The target was a plasmid stabilization protein from Pseudomonadota.

Target sequence: MTSVELGRGAIDDLDRITDFLMAHDADNAVERKDELLDALRVLTYAPEIGRRAGTGTRELVVGRAARGYVVRYRYVPRADVAVVISIRHQRESR

Starting antibody Fv, with VH and VL each numbered sequentially: VH: EVQLVQSGAEVKKPGASVKVSCKASGYTFTDHHIHWVRQAPGQGLEWIGGIRPSSGSAKYRQKFQGRVTMTADTSTSTVYMELSSLRSEDTAVYYCARLNLAESGGQRSIAFDVWGQGTLVTVSS VL: DVQVTQSPSSLSASVGDRVTITCRSSQSRNSSTAEKFLSWYLHKPGKAPQLLIYEASNRASGVPDRFSGSGSGTDFTLTISSLQPEDFATYYCMQLFELPFTFGQGTKVEIK

Here is the predicted structure of the unmutated complex.
């Protein structure tokens, strides 16, 4: 299986998203964070699923409609690793 | 036109091996994955495993682990599935299918969008 | 492993009938992306399977608009709005959310 790793930017983004969820939907924050991370499972068997978004990077939309997240990652074929670079809310910056 | 063309029917005895080919055309062979699915008589579809032609990396359903080997030859755009230690319950039609990783709208959608015609493998004593 | 269970296992219908087939996923987590990985196939004896619906609701190229898919989470539906003679076949849903990929048991649609 392809390894999925969070880069420093993605870790920072996840912390920011977690803080937002705690402030606005505290009762469901853990479940929503878990759903986001669970949606990255597809990268373990289809790391090429994300649309190409620049030199060597891809984007995967996870979540529903207006409450989705855009996951930017790089797939490194030789190491068989998908490195998550950033995570943003779909409405945050298009 | 995207096509997957499989090798012809095979008749084997228990304990033998079979190697089925799947030749791809009409697309960039290394941009997509090839998976194998079988249907035994009177049964539904069963996923066997798949291969990434770009790297040769393959993954198999656990029940086939140790008996199945998938390989890709990029020079001929051909995938092979070899199933060993054949049993009568391995009698089935074997299909190759393309896992579509290129899609309109910029994000790929996972589906088996193109299928080979199928290869009947009969295992009988 | 994630299992998908189809209902019914078979049905008899006439040309022009509305047909509904359901597919239920065994996954226990509420996943907001499950529909991205749910597809439907048509299979006739002696022919290769044919992709009908991907991402739960999108028709594949060349599939007539009488076929529609819907659903999310764990429950998905394939609908044929007006059954045609060429639609008598076995239909399968498949999940690609995680390995191993799994098909439903199939729904055989027969002429009444």
């Amino acid at each position: 299986m392809t390894s999925v790793e969070l880069g420093r930017g993605a870790i920072d983004d996840l912390d920011r998203i977690t803080d937002f969820l705690m402030a606005h939907d505290a009762d469901n924050a853990v479940e929503r964070k878990d759903e986001l991370l669970d949606a990255l499972r597809v990268l373990t068997y289809a790391p090429e699923i994300g649309r190409r978004a620049g030199t060597g990077t891809r984007e995967l939309v996870v979540g529903r409609a207006a409450r989705g997240y855009v996951v930017r990652y790089r797939y490194v074929p030789r190491a068989d690793v998908a490195v998550v670079i950033s995570i943003r809310h779909q409405r945050e910056s298009r | 036109e995207v096509q997957l063309v499989q090798s012809g029917a095979e008749v084997k005895k228990p304990g033998a091996s079979v190697k089925v080919s799947c030749k791809a055309s009409g697309y960039t062979f290394t941009d997509h994955h090839i998976h194998w699915v079988r249907q035994a008589p009177g049964q539904g579809l069963e996923w066997i495993g798949g291969i990434r032609p770009s790297s040769g990396s393959a993954k198999y359903r656990q029940k086939f682990q140790g008996r199945v080997t998938m390989t890709a030859d990029t020079s001929t755009s051909t995938v092979y599935m070899e199933l060993s230690s054949l049993r009568s319950e391995d009698t089935a039609v074997y299909y190759c299918a393309r896992l579509n990783l290129a899609e309109s709208g910029g994000q790929r959608s996972i589906a088996f969008d193109v299928w080979g015609q199928g290869t009947l493998v009969t295992v009988s004593s | 492993d994630v299992q998908v269970t189809q209902s019914p296992s078979s049905l008899s219908a006439s040309v022009g009938d509305r047909v509904t087939i359901t597919c239920r996923s065994s996954q226990s987590r509420n996943s907001s992306t499950a529909e991205k990985f749910l597809s439907w196939y048509l299979h006739k004896p002696g022919k290769a399977p044919q992709l009908l619906i991907y991402e739960a609701s999108n028709r594949a190229s060349g599939v007539p608009d009488r076929f529609s898919g819907s659903g999310s989470g764990t429950d998905f539906t394939l609908t044929i709005s007006s059954l045609q003679p060429e639609d008598f076949a076995t239909y399968y849903c498949m999940q690609l959310f995680e390995l191993p990929f799994t098909f439903g048991q199939g729904t055989k649609v027969e002429i009444k």

All structures and binding outcomes here came from computer predictions of each variant's interface, and none was measured.

## Design 1: VL F97→W

VL F97→W, in CDR-L3, came out level with the starting design in the prediction. Phenylalanine had rested against target D38 and R41, which lie on a helix, whereas tryptophan kept only R41. The larger ring found no additional partner, and the starting design remained the baseline, the best sequence so far on which each change was made.

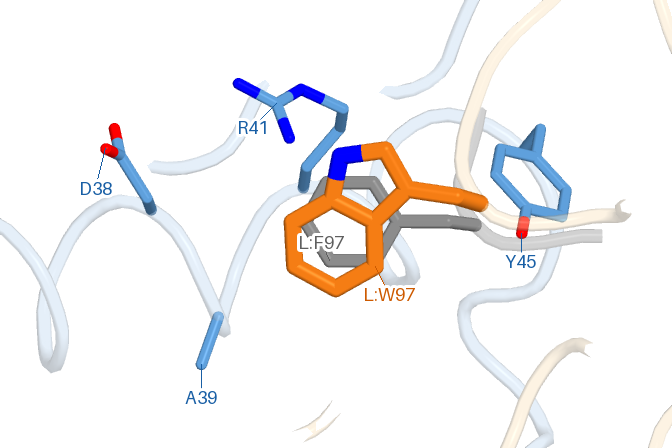
VL F97→W near target D38, R41 and Y45, with the old side chain in gray, the new one in orange and target residues in blue. Dashes in these pictures mark polar contacts in a single prediction; the discussion ignores those that don't recur across predictions.

## Design 2: VH K59→F

Predicted binding was essentially unchanged by VH K59→F in CDR-H2. Lysine had leaned on target M1, and phenylalanine lay against target Y45 instead. Elsewhere, VL N30 gained a hydrogen bond to the backbone of target E35. The exchange of contacts brought no clear benefit, so the lysine stayed.

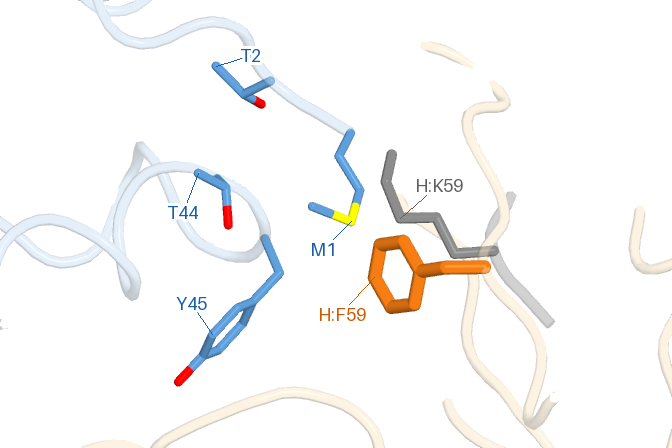
VH K59→F with target M1, T2, T44 and Y45.

## Design 3: VH Q107→L

With VH Q107→L in CDR-H3, the antibody was expected to be a weaker binder. Glutamine had made no consistent contact with the target, and the leucine variant could not be placed reliably, so contacts did not explain the loss. A polar side chain may have suited the loop's shape or solvent exposure better. The change was dropped.

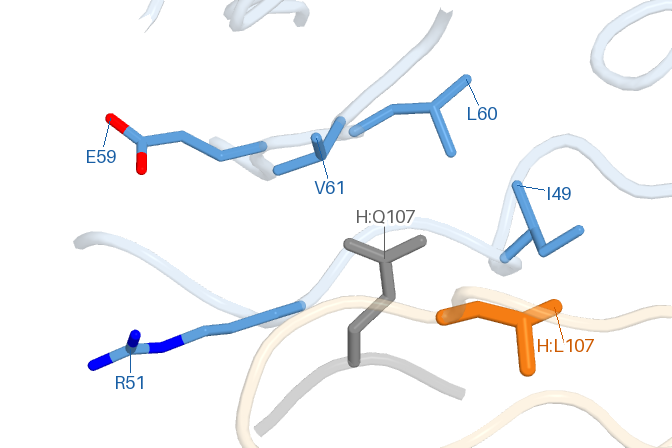
VH Q107→L with target I49, R51, E59, L60 and V61.

## Design 4: VH R108→L

VH R108→L, one position further along CDR-H3, came out behind in the prediction. Arginine had packed against target I49, but with leucine the binding arrangement was uncertain. Although leucine might seem a natural partner for isoleucine, it lacks arginine's reach, charge and side-chain hydrogen bond donors, any of which could have mattered. The baseline kept its arginine.

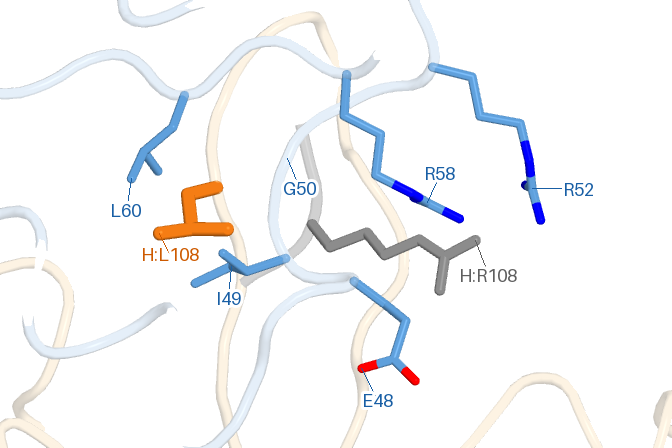
VH R108→L, with the variant superimposed on the baseline pose, near target E48, I49, G50 and R58.

## Design 5: VH Q107→F

The design carrying VH Q107→F was expected to bind more weakly than the baseline and was set aside. The glutamine had no lasting target contact to lose, and the variant gave no trustworthy pose. Both an aliphatic and an aromatic replacement had now fallen behind, suggesting that this loop position tolerated hydrophobic side chains poorly.

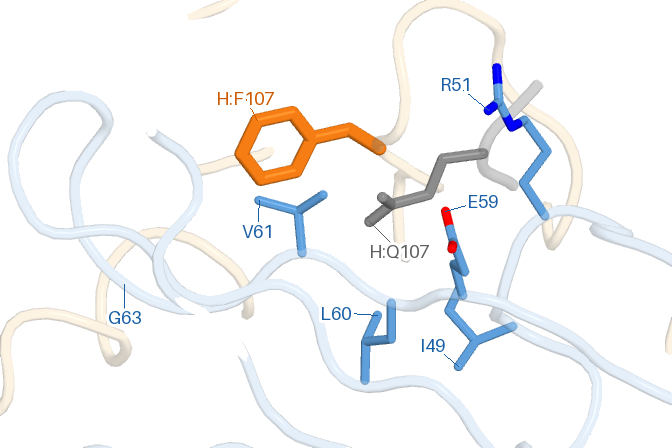
VH Q107→F with target I49, R51, E59, L60, V61 and G63.

## Design 6: VH D31→Q

In CDR-H1, VH D31→Q came out neither ahead nor behind in the prediction. Aspartate had only grazed target R52, and glutamine made no persistent contact. Opposite charges can attract, but this marginal pairing apparently contributed little. The baseline stayed as it was.

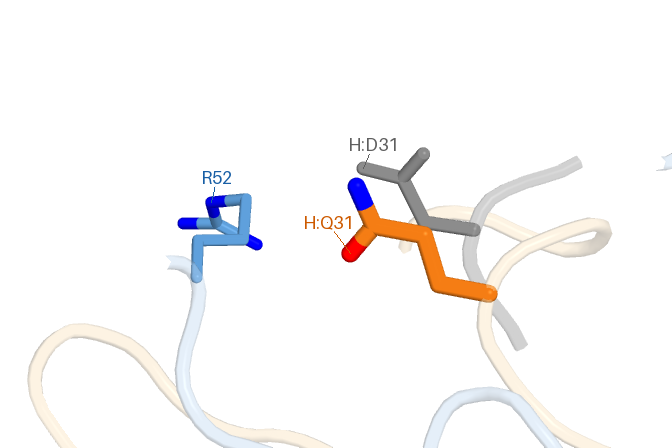
VH D31→Q with target R52.

## Design 7: VL L96→V

VL L96→V, in CDR-L3, was expected to bind about as well as the baseline. Both residues formed a hydrogen bond to target Y45 through their backbone, which probably explained why a shorter side chain was tolerated. VL T33 also shifted its contact from target A39 to G63. The change was not carried forward.

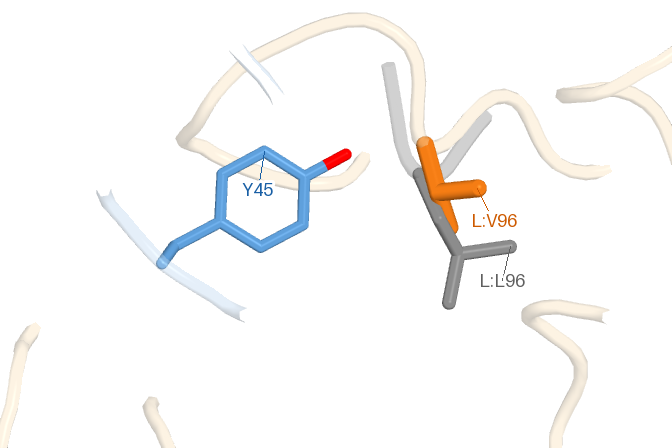
VL L96→V with target Y45.

## Design 8: VL F37→R

VL F37→R, in CDR-L1, came out ahead in the prediction and became the new baseline. Arginine lay against target V42 as phenylalanine had, a reminder that its long hydrocarbon stem can pack on a nonpolar residue. Elsewhere, VH R52 gained a salt bridge with target E48, while VL T33 lost contact with target A39. Since the local partner was unchanged, the benefit may have come from a small adjustment of the wider interface.

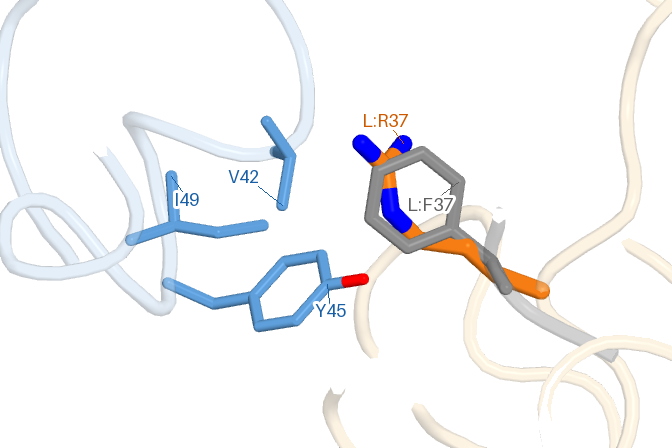
VL F37→R with target V42, Y45 and I49.

## Design 9: VH K59→A

The change VH K59→A left predicted binding about where it was. Alanine scarcely reached target M1, against which lysine had packed, and the salt bridge between VH R52 and target E48 disappeared. Neither contact therefore seemed essential, which also cast doubt on that bridge as the sole reason for the previous gain. Lysine was retained.

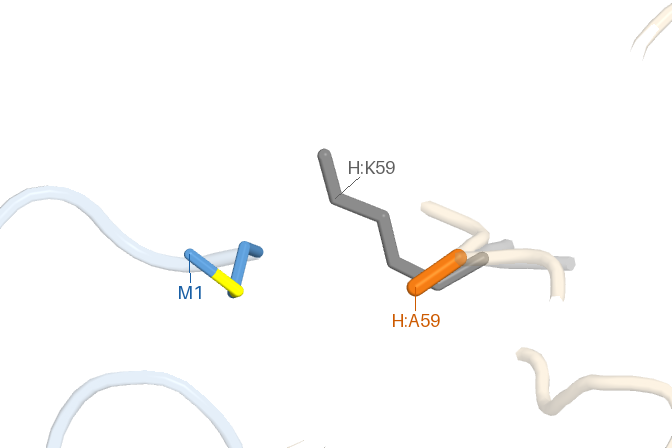
VH K59→A with target M1.

## Design 10: VH L101→I and G106→A

Together, the CDR-H3 changes VH L101→I and G106→A gave a design expected to be a stronger binder. Leucine had touched target E48, and isoleucine covered both E48 and I49. At VH position 106, a glancing contact with target R51 became a hydrogen bond from the alanine's backbone.

Target R51 also gained a salt bridge with VH E103 and packing from VH R108. VH S57 formed a hydrogen bond to target D80, while VH I110 lost contact with target I49. Isoleucine branches close to the backbone and alanine is less flexible than glycine, so the pair may have settled the loop against the target. Their contributions could not be separated here, and both entered the baseline.

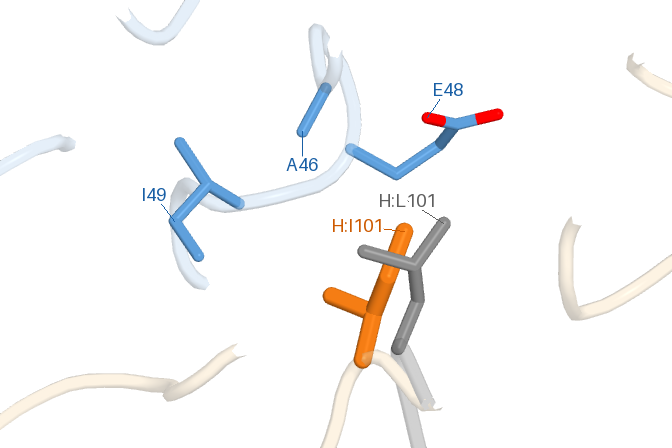
VH L101→I with target A46, E48 and I49.

## Design 11: VL R29→D, A34→T and E98→D

Combining VL R29→D and A34→T in CDR-L1 with VL E98→D in CDR-L3 put the design behind in the prediction. VL position 29 had no stable target contact in either this baseline or the variant, and VL position 34 lost only a faint touch on target R64.

The clearest difference was at VL position 98, where glutamate had both packed against target R41 and formed a salt bridge with it. Aspartate, one carbon shorter, kept only the packing. That loss was a plausible cause, although the other changes could have contributed. None of the three was kept.

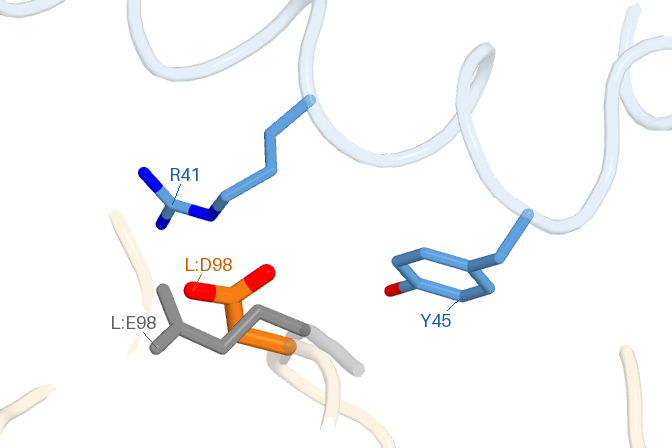
VL E98→D with target R41 and Y45.

## Design 12: VL R37→I

A weaker binder was expected from VL R37→I, and arginine stayed in the baseline. It had sat against target V42, which the shorter isoleucine only brushed. Across the interface, VH R52 lost its packing on target P47 and VH K59 lost a salt bridge with target D80, although VH I110 picked up target A46. Reach probably mattered, but phenylalanine had also reached target V42, so arginine's flexibility or charge may have counted too.

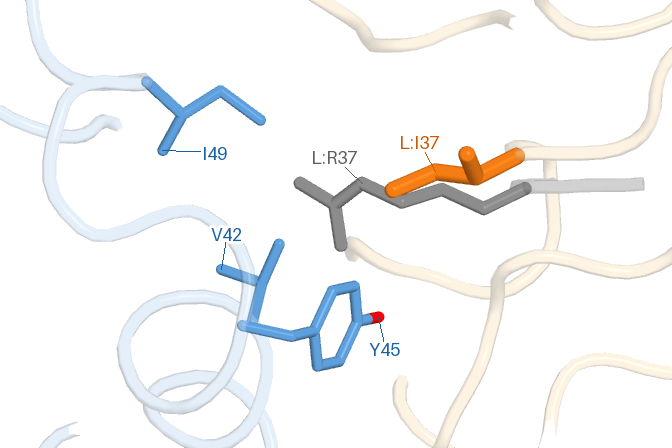
VL R37→I with target V42, Y45 and I49.

## Design 13: VL N30→P

The prediction placed VL N30→P, in CDR-L1, ahead of the baseline. Asparagine had no regular partner on the target, whereas proline nestled against the helical target residues D34, E35 and D38. Its neighbor VL R29 gained packing against target D38 and R41, along with a salt bridge to that aspartate. Proline restricts the backbone and offers a compact packing surface, so it may have held the loop in a shape that fitted the helix. The change was carried forward.

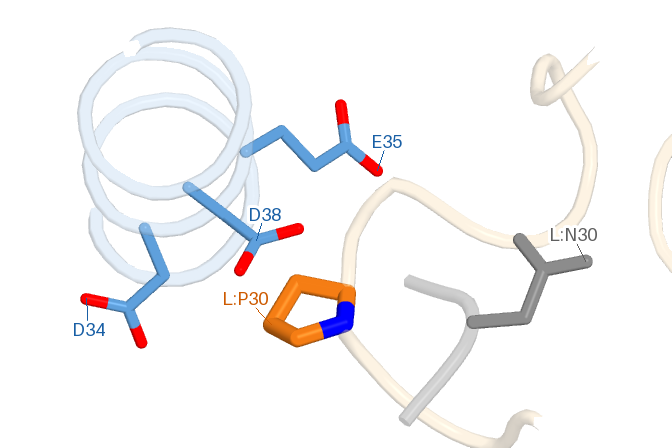
VL N30→P, with the earlier binder superimposed on the new pose, beside target D34, E35 and D38.

## Design 14: VH S54→A, A102→I and A106→G

With VH S54→A in CDR-H2 and VH A102→I and A106→G in CDR-H3, the antibody was expected to be a stronger binder, and all three changes joined the baseline. Serine had lacked a steady contact, but VH A54 met target P77, a small nonpolar pairing. VH position 102 made no consistent contact before or after. Restoring glycine at VH position 106 removed its backbone hydrogen bond to target R51.

VH G105 also lost its backbone bond to target R51, and VH H33 lost packing against target E48. In return, VH S57 packed against target D80 and VH R108 gained a hydrogen bond to the backbone of target I49. No single change could be credited, but the alanine introduced in design 10 was evidently dispensable in this combination.

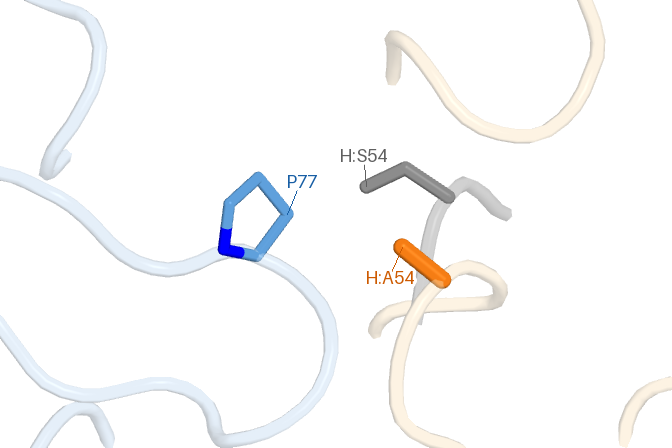
VH S54→A with target P77.

## Design 15: VH R108→Y

VH R108→Y came out far behind in the prediction and was not adopted. Tyrosine preserved the packing against target I49, G50 and R51, but lost arginine's hydrogen bonds to the backbone of target E48 and I49. VH A54 also parted from target P77, while VH I110 regained target I49. Removing a positive charge from beside target R58 might have been expected to help, so the large drop suggested that arginine's hydrogen bonds outweighed any repulsion.

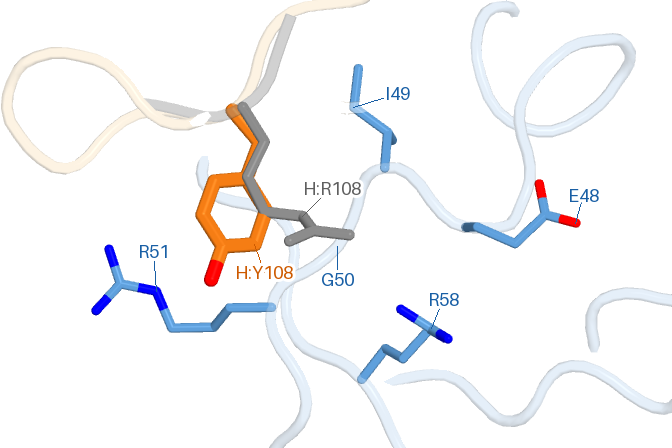
VH R108→Y with target E48, I49, G50, R51 and R58.

## The best design and what the predictions favored

Design 14 was the best overall and was expected to be a far stronger binder than the start, with a confidently predicted interface. It carried VH S54→A, L101→I and A102→I, together with VL N30→P and F37→R.

Final sequence: VH: EVQLVQSGAEVKKPGASVKVSCKASGYTFTDHHIHWVRQAPGQGLEWIGGIRPASGSAKYRQKFQGRVTMTADTSTSTVYMELSSLRSEDTAVYYCARLNIIESGGQRSIAFDVWGQGTLVTVSS VL: DVQVTQSPSSLSASVGDRVTITCRSSQSRPSSTAEKRLSWYLHKPGKAPQLLIYEASNRASGVPDRFSGSGSGTDFTLTISSLQPEDFATYYCMQLFELPFTFGQGTKVEIK

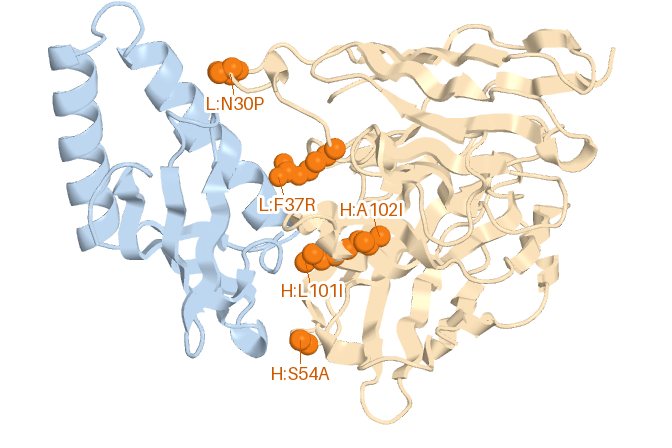
The whole final complex, with the target in pale blue, the binder in pale orange and side chains that differ from the start as orange spheres.

Along the target loop from E48 to R51, the predictions favored packing combined with hydrogen bonding. VH R108 supplied both, VH I101 added a branched nonpolar surface, and VH H33 formed a hydrogen bond to target E48. Target Y45 was surrounded by the hydrophobic VH I110, VL L99 and VL F101, and was held by backbone hydrogen bonds from VL L96 and F97, where similar side chains had made little difference.

Against the target helix, the predictions favored proline at VL 30 and a long arginine at VL 37, with the small, polar VL S31 bonding to target D38. In CDR-H2, VH R52 and S57 provided a positive charge and a hydrogen bond for target D80, while a small alanine at VH 54 fitted against target P77. VH 59 accepted lysine, phenylalanine or alanine about equally.

The predictions argued against replacing VH R108 with leucine or tyrosine, putting hydrophobic residues at VH 107, and shortening VL R37 to isoleucine. They also disfavored the combined VL R29→D, A34→T and E98→D changes, although the responsible position remained unresolved.